Q: The target is the Roadblock/LC7 domain protein from Teredinibacter turnerae.

Target sequence: MKKIASDLIPIVEEHCKQLLQETSGVFTVVLATADGFDIASASIRGTDPAKIAAMSSSMMSICAAAADETHLGSTNGMTITSDKGLLYSTYIEINGLNYILCVIADSSVIQAQVIYRCNDLSKRLKFL

Starting minibinder: NEARELLREALELLEELEEEFPEARDNPSFRKARSRVRRRLERVEGDDSRTISIARFLLAEVRIIVFFLRAELRRRRRRRRRRQ

Structure prediction before any mutation:
């Protein structure tokens, strides 16, 4: 298993920025370890990526527990839908390790586009 | 101070579950939660709003994991007693 090399972090941050730029309505993107430590982020609003990373990790663990209790199998991700926007969080695999990708967007966003763009980013980072 | 208290509360919940059901230590969610709590507790240096917020979410995670795991382990214990 292989952690992301520190000299590759700027490349990962550029991919986060690209997702932000390509997806209308998205204002924050955070990539985190499964344990809830931020690795890379992009945002056009004041945000604390360390807090978002930790929140997303804990929320994904809660979702996994709920999925087990309801017999849904493995948890792929979660969505918070609110009157002012949405938060989408999903596992992505980079060099055989699971990471959490979290995207926060305003109410203008189309969720299917967020999912598509997150899957696209996951493919780009898979063998980083 | 407040973040440390929240993290100690989370650790106590895990320890109480393990005391009631020693096999809890082998559960993957239990191990991951305990590791995250211990790691965060080692890093607490101040009591700023970020640190408190992180501790609150981790405590919420632990409460949910402990709730479901305790319920499952009690069900297994009840099934064993019925077969005896």
């Amino acid at each position: 298993m292989k952690k992301i090399a520190s000299d590759l972090i700027p490349i990962v941050e550029e991919h986060c920025k690209q997702l932000l730029q390509e997806t209308s309505g998205v204002f924050t993107v955070v990539l985190a370890t499964a344990d809830g430590f931020d690795i890379a982020s992009a945002s056009i609003r004041g945000t604390d990526p360390a807090k978002i990373a930790a929140m997303s990790s804990s929320m994904m663990s809660i979702c996994a527990a709920a999925a087990d209790e309801t017999h849904l199998g493995s948890t792929n991700g979660m969505t918070i839908t609110s009157d002012k926007g949405l938060l989408y969080s999903t596992y992505i695999e980079i060099n055989g390790l699971n990471y959490i990708l979290c995207v926060i967007a305003d109410s203008s966003v189309i969720q299917a586009q967020v999912i598509y763009r997150c899957n696209d980013l996951s493919k780009r980072l898979k063998f980083l | 101070n407040e973040a440390r208290e929240l993290l100690r509360e989370a650790l106590e919940l895990l320890e109480e579950l393990e005391e009631e059901f020693p096999e809890a230590r082998d559960n993957p969610s239990f191990r991951k939660a305990r590791s995250r709590v211990r790691r965060r507790l080692e890093r607490v240096e101040g009591d700023d709003s970020r640190t408190i917020s992180i501790a609150r979410f981790l405590l919420a995670e632990v409460r949910i994991i402990v709730f479901f795991l305790r319920a499952e382990l009690r069900r297994r214990r009840r099934r064993r007693r019925r077969r005896q």

A: Every structure and outcome here is a prediction, with no measured affinity behind it.

Q: In the first trial, would you expect Phe68→Tyr, in the binder's fourth helix, to loosen its hold on the target?

A: Yes, the predicted hold loosens, so the starting design remains the baseline. Tyrosine adds a hydroxyl to the ring, but neither version can be placed reliably on the target, so no contact explains the loss.

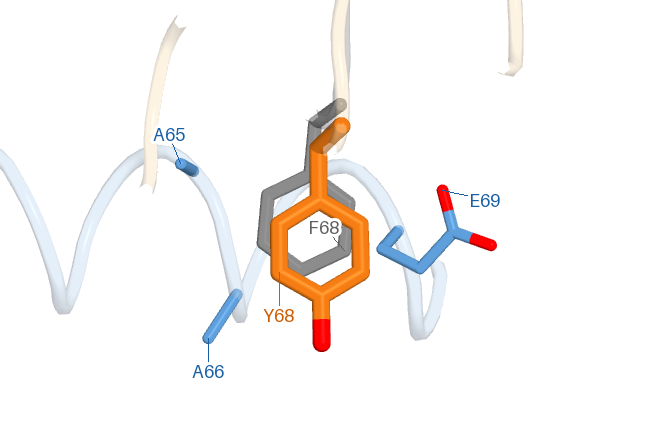
Binder Phe68→Tyr near target Ala65, Ala66 and Glu69, with the old side chain gray, the new one orange and target residues blue. The close-ups each come from a single predicted structure, whose polar contacts are dashed; some don't hold up in repeat predictions, and the text doesn't count them.

Q: Would the Arg36→Glu variant, altered in the third helix, outcompete the baseline?

A: No, it is predicted to lose, and is dropped. This reverses a positive charge, but with the binder's position uncertain before and after, the cause is unclear.

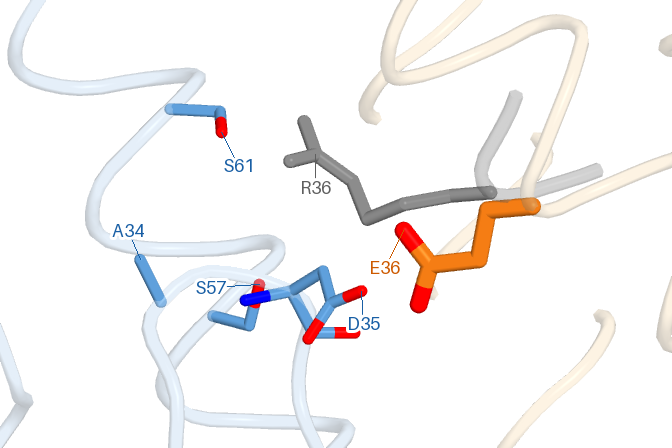
Binder Arg36→Glu with target Ala34, Asp35, Ser57 and Ser61.

Q: Does predicted binding rise after Arg50→Leu, in the fourth helix?

A: No, it stays about flat, and the baseline stands. Trading a charge for a hydrophobic side chain leaves the binder still without a dependable placement.

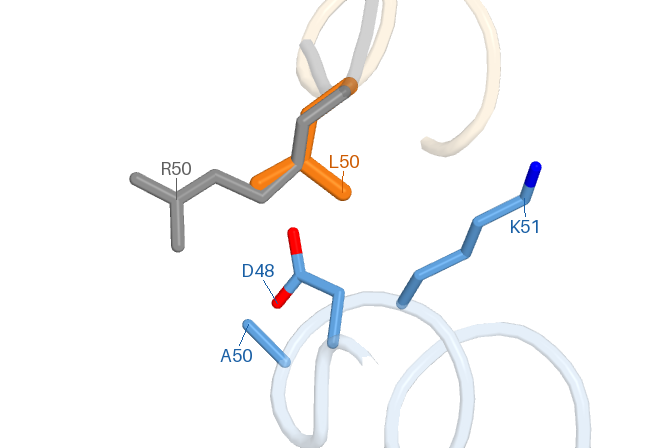
Binder Arg50→Leu with target Asp48, Ala50 and Lys51.

Q: Would Ile54→Phe, a turn further along, loosen the hold?

A: Yes, the modelled hold loosens, so isoleucine stays. The ring is bulkier, but neither design docks convincingly enough to show whether that matters.

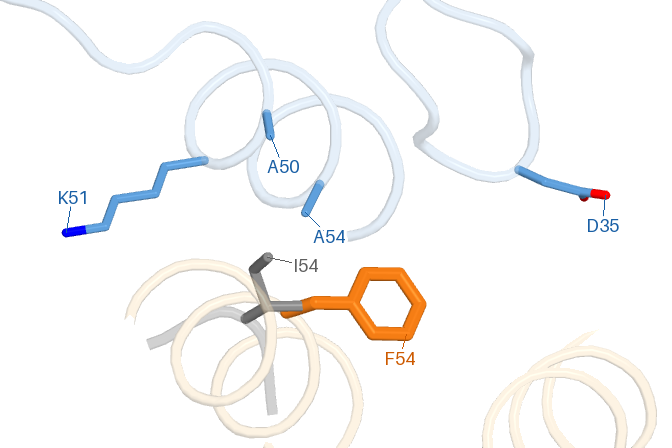
Binder Ile54→Phe with target Asp35, Ala50, Lys51 and Ala54.

Q: Would Glu61→Lys, in the same helix, outcompete the baseline?

A: No, it is expected to lose, and glutamate is retained. An acid becomes a base, again with no trustworthy interface to interpret.

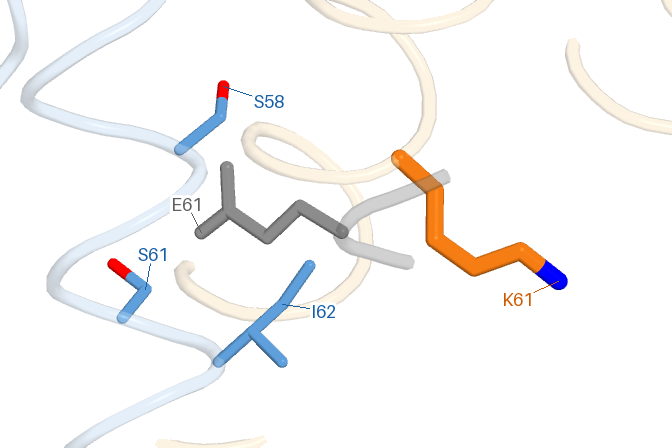
Binder Glu61→Lys with target Ser58, Ser61 and Ile62.

Q: Does binding rise when Ser29→His in the third helix accompanies Phe57→Tyr in the fourth?

A: Yes, it rises in the prediction, and the pair becomes the baseline. The binder now takes up a well-defined position. Its His29 rests against target Ala64, Ala65 and Asp68, hydrogen bonding to the aspartate, while its Tyr57 lies over target Lys51, Ala54 and Met55. Rings can cover the flat surface that alanines leave on a helix, which may help both, though this trial cannot divide the credit.

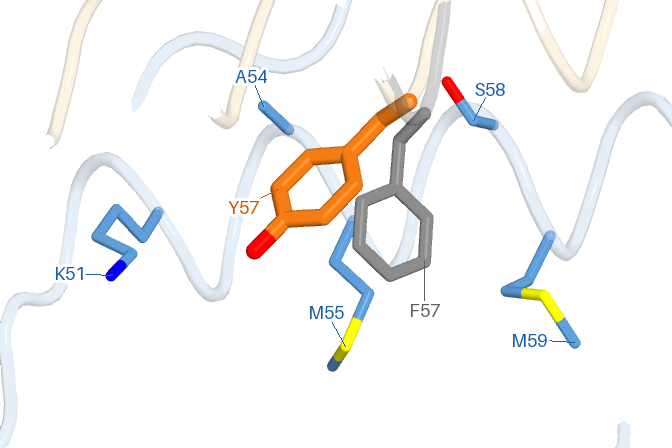
Binder Phe57→Tyr with target Lys51, Ala54, Met55 and Ser58.

Q: Would you expect Arg50→Tyr to loosen the hold?

A: Yes, it is predicted to loosen, and arginine stays. In the baseline, binder Arg50 lies against target Asp48 and Lys51 and forms a salt bridge with Asp48. Tyrosine cannot supply that charge, and the placement becomes uncertain again. The bridge probably matters now; leucine was tolerated here only in a design that had no settled interface.

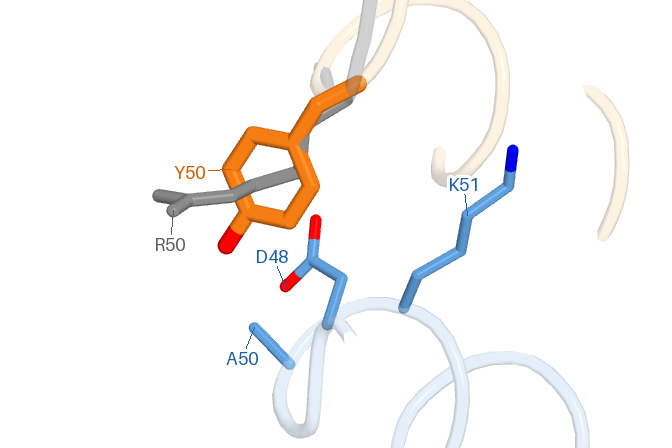
Binder Arg50→Tyr with target Asp48, Ala50 and Lys51.

Q: Would the neighboring substitution Ser49→Glu outcompete the baseline?

A: Yes, by the predictions it would, and it is carried forward. The serine makes no lasting contact, whereas the longer, negatively charged glutamate forms a salt bridge with target Lys51. That seems to outweigh the loss of contact between binder Phe68 and target Glu69. Adjacent binder residues now complement both Asp48 and Lys51 on the target.

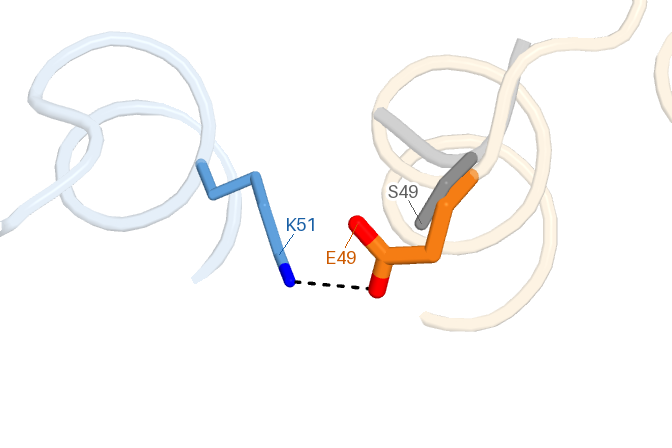
Binder Ser49→Glu with target Lys51.

Q: Does binding rise after Arg83→Asn, near the binder's C terminus?

A: No, computed binding is essentially level, and the baseline is unchanged. Neither side chain engages the target persistently, so this charge appears dispensable.

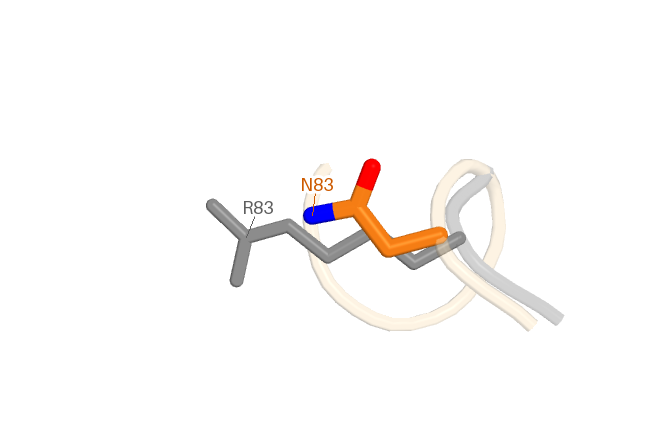
Binder Arg83→Asn, with no target residue near enough to draw.

Q: Would reversing an earlier substitution, with Tyr57→Phe, loosen the hold?

A: Yes, the predicted hold loosens, so tyrosine is kept. Binder Tyr57 covers target Ala54 and Met55; phenylalanine keeps only Met55, although binder Arg50 picks up target Ala50. This isolates a benefit from the hydroxyl. No hydrogen bond is seen for it, so it may work by extending or positioning the ring.

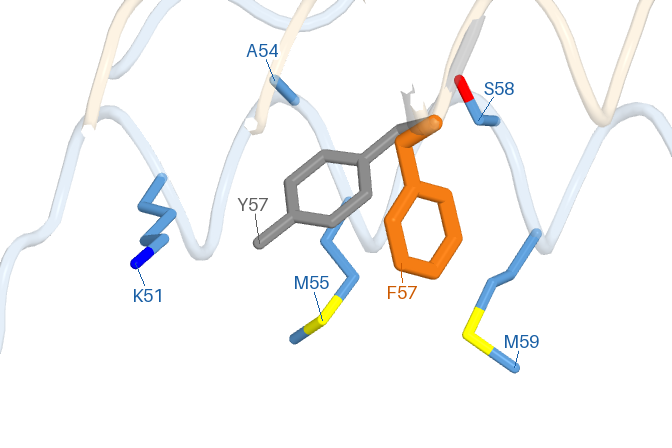
Binder Tyr57→Phe with target Lys51, Ala54, Met55 and Ser58.

Q: Would a variant combining Arg36→Thr and Tyr57→Leu outcompete the baseline?

A: No, it is expected to lose, and both are discarded. Threonine touches target Asp35 as arginine does, but without the complementary charge. Leucine keeps target Met55 and exchanges Ala54 for Ser58. Contacts appear elsewhere, from binder Lys32 to target Ser61, binder Arg50 to target Ala50 and binder Phe68 to target Glu69, without making up the difference. Losing Ala54 echoes the phenylalanine result, but either substitution could be responsible.

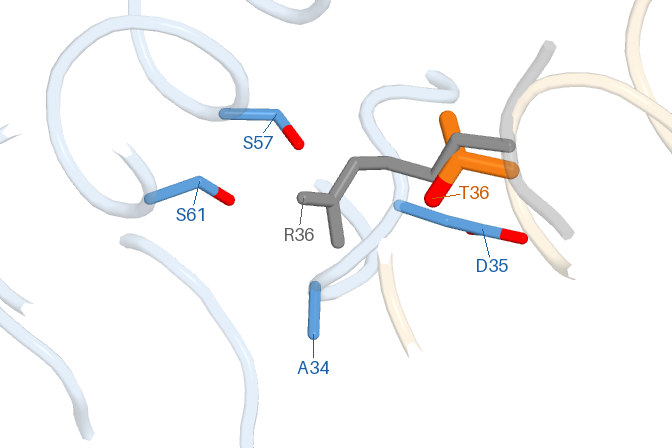
Binder Arg36→Thr with target Ala34, Asp35, Ser57 and Ser61.

Q: Does binding rise if Phe68→Tyr is made on the current baseline?

A: No, predicted binding falls, and phenylalanine stays. Binder Phe68 sits against target Ala65 and Ala66, while tyrosine keeps no stable contact. Those methyl side chains offer a hydroxyl no partner, which may be why tyrosine suits this spot poorly.

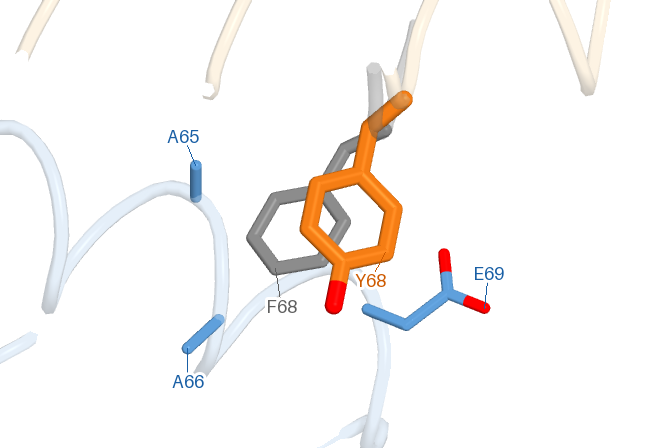
Binder Phe68→Tyr with target Ala65, Ala66 and Glu69.

Q: Would you expect Glu61→Ser to loosen the hold?

A: Yes, it loosens in the model, and is rejected. Binder Glu61 hydrogen bonds to target Ser58 and Ser61 and also leans on Ile62. Serine still touches Ser58 and Ile62 but loses the hydrogen bonds. New contacts from binder Ile54 to target Lys51 and binder Ile65 to target Ser61 do not compensate. The site seems to want a long hydrogen-bond acceptor, which also fits the earlier loss with lysine.

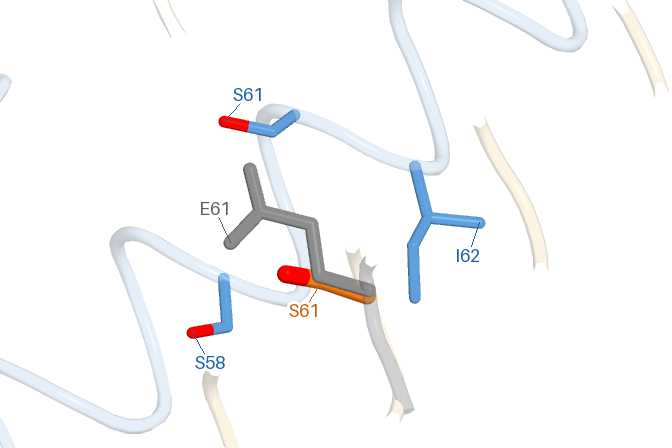
Binder Glu61→Ser with target Ser58, Ser61 and Ile62.

Q: Would the Ile54→Tyr variant outcompete the baseline?

A: No, it is predicted to lose by a wide margin, and isoleucine remains. Binder Ile54 fits against target Ala54, and with tyrosine the binder no longer has a reliable position. Since phenylalanine also lost, the space may be too tight or wrongly shaped for a ring.

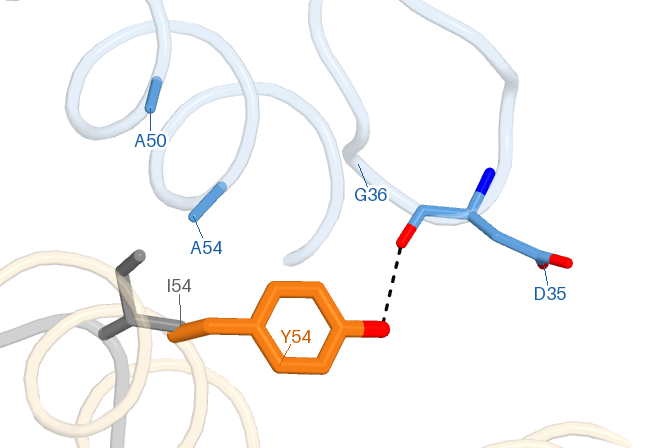
Binder Ile54→Tyr with target Asp35, Gly36, Ala50 and Ala54.

Q: Does binding rise after Arg36→Lys?

A: Yes, computed binding rises, making this the new baseline. Lysine preserves the contact with target Asp35 and adds hydrogen bonds to target Ser57, including its backbone, and Ser61. Its compact amino group probably fits among these oxygens better than arginine's broad guanidinium. A positive charge beside Asp35 is also consistent with glutamate's earlier loss here.

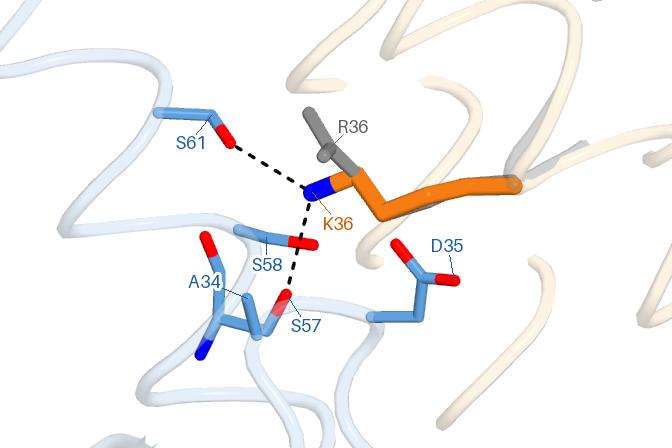
Binder Arg36→Lys with target Asp35, Ser57, Ser58 and Ser61.

Q: Would Lys32→Ile, in the third helix, together with Ile54→Leu loosen the hold?

A: Yes, the predicted hold loosens sharply, and neither is kept. Binder Lys32 has no regular partner on the target, while binder Ile54 meets target Ala54; after the substitutions, the whole placement is in doubt. Leucine matches isoleucine in size but branches differently, so shape may matter, though the new isoleucine at 32 could equally be at fault.

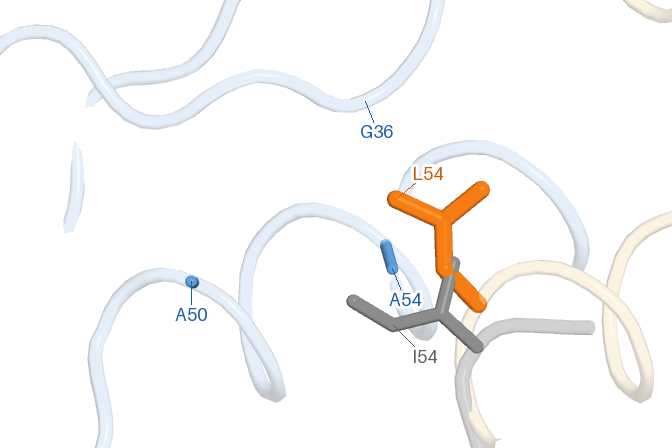
Binder Ile54→Leu with target Gly36, Ala50 and Ala54.

Q: Would Tyr57→His plus Ile65→Val, both in the fourth helix, outcompete the baseline?

A: No, the pair is expected to lose heavily, so the baseline holds. Histidine keeps target Met55 but loses Ala54, as every replacement for Tyr57 has. Valine gives up isoleucine's glancing contact with target Ala65. Both side chains shrink, plausibly leaving the interface less filled, but their effects cannot be separated.

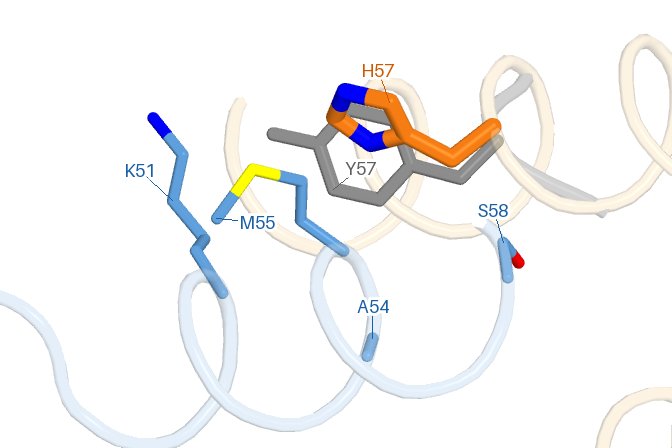
Binder Tyr57→His with target Lys51, Ala54, Met55 and Ser58.

Q: Does binding rise after Arg40→His, in the third helix?

A: Yes, it is predicted to rise, and histidine joins the baseline. Both side chains lie against a target loop at Phe37, but the backbone hydrogen bond moves from target Gly36 to Asp35. Binder Arg39 now reaches Phe37 too, and binder Ile54 gains target Ala50. The shorter side chain may let the loop sit more snugly. There are costs: Arg39 nears the like-charged target Lys3, binder Glu61 leaves target Ile62, and binder Arg75 loses its salt bridge to target Glu69.

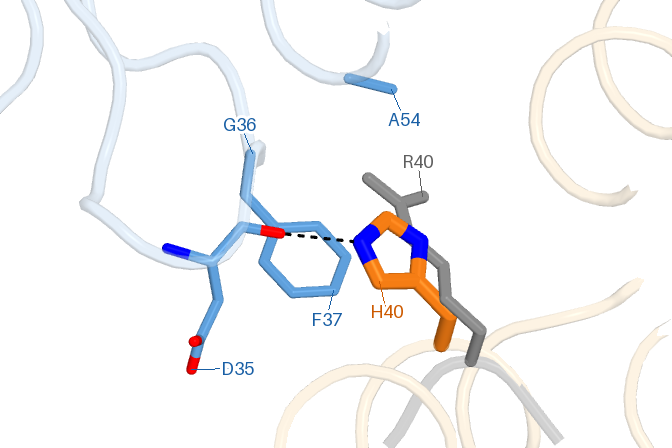
Binder Arg40→His with target Asp35, Gly36 and Phe37.

Q: Would you expect Pro28→Ile, in the third helix, together with Phe68→Met to loosen the hold?

A: No, the modelled hold tightens, and both are adopted. Binder Phe68 touches target Ala65 and Glu69; methionine keeps these and adds Ala66, and the salt bridge from binder Arg75 to Glu69 returns. A flexible, nonpolar chain may follow this surface better than a rigid ring. Position 28 has no sustained target contact either way, but replacing proline could alter the helix, so methionine cannot take sole credit.

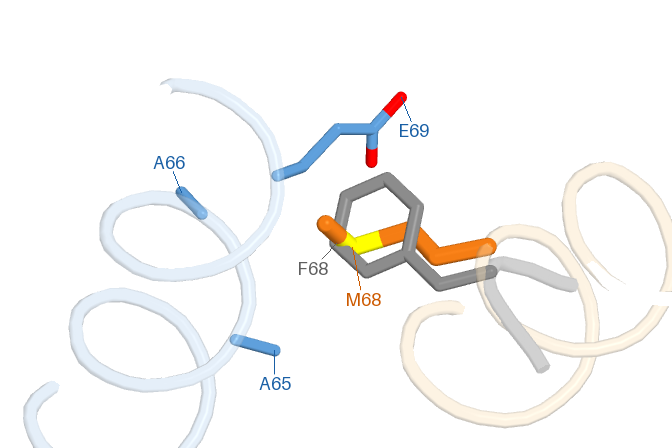
Binder Phe68→Met with target Ala65, Ala66 and Glu69.

Q: Which design is best overall?

A: The one from that last trial, carrying Pro28→Ile, Ser29→His, Arg36→Lys, Arg40→His, Ser49→Glu, Phe57→Tyr and Phe68→Met. It is predicted to bind far better than the start, with a confidently modelled interface.

Final sequence: NEARELLREALELLEELEEEFPEARDNIHFRKARSKVRRHLERVEGDDERTISIARYLLAEVRIIVFMLRAELRRRRRRRRRRQ

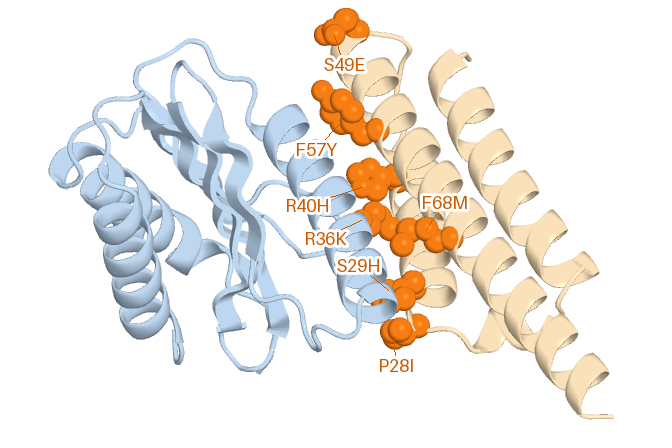
The final complex, with the target pale blue, the binder pale orange and side chains that differ from the start as orange spheres.

Q: What does this target want from a binder?

A: The predictions favor close nonpolar fit along the target's alanine-rich helix, supported by well-placed polar groups. On the binder's fourth helix, that means isoleucine at 54 against target Ala50, Lys51 and Ala54, and tyrosine at 57 over target Ala54 and Met55. Binder Ile64 meets target Ile62, and a nonpolar side chain at 68, here methionine, covers target Ala65 and Ala66. Glutamate at 61 hydrogen bonds to target Ser58 and Ser61. At the ends, binder Glu49, Arg50 and Arg75 pair with target Lys51, Asp48 and Glu69, respectively.

On the third helix, the predictions favor lysine at 36 for target Asp35, Ser57 and Ser61, and histidine at 40 for the Asp35 backbone and Phe37. Binder Arg39 and Arg43 also flank Phe37, with Arg39 forming a salt bridge to Asp35. Binder His29 reaches target Asp68, though it was never tested alone.

They argue against aromatic rings at binder position 54, tyrosine at 50 or 68, smaller replacements for Tyr57, reversing the charge at 36 or 61, and shortening Glu61 to serine.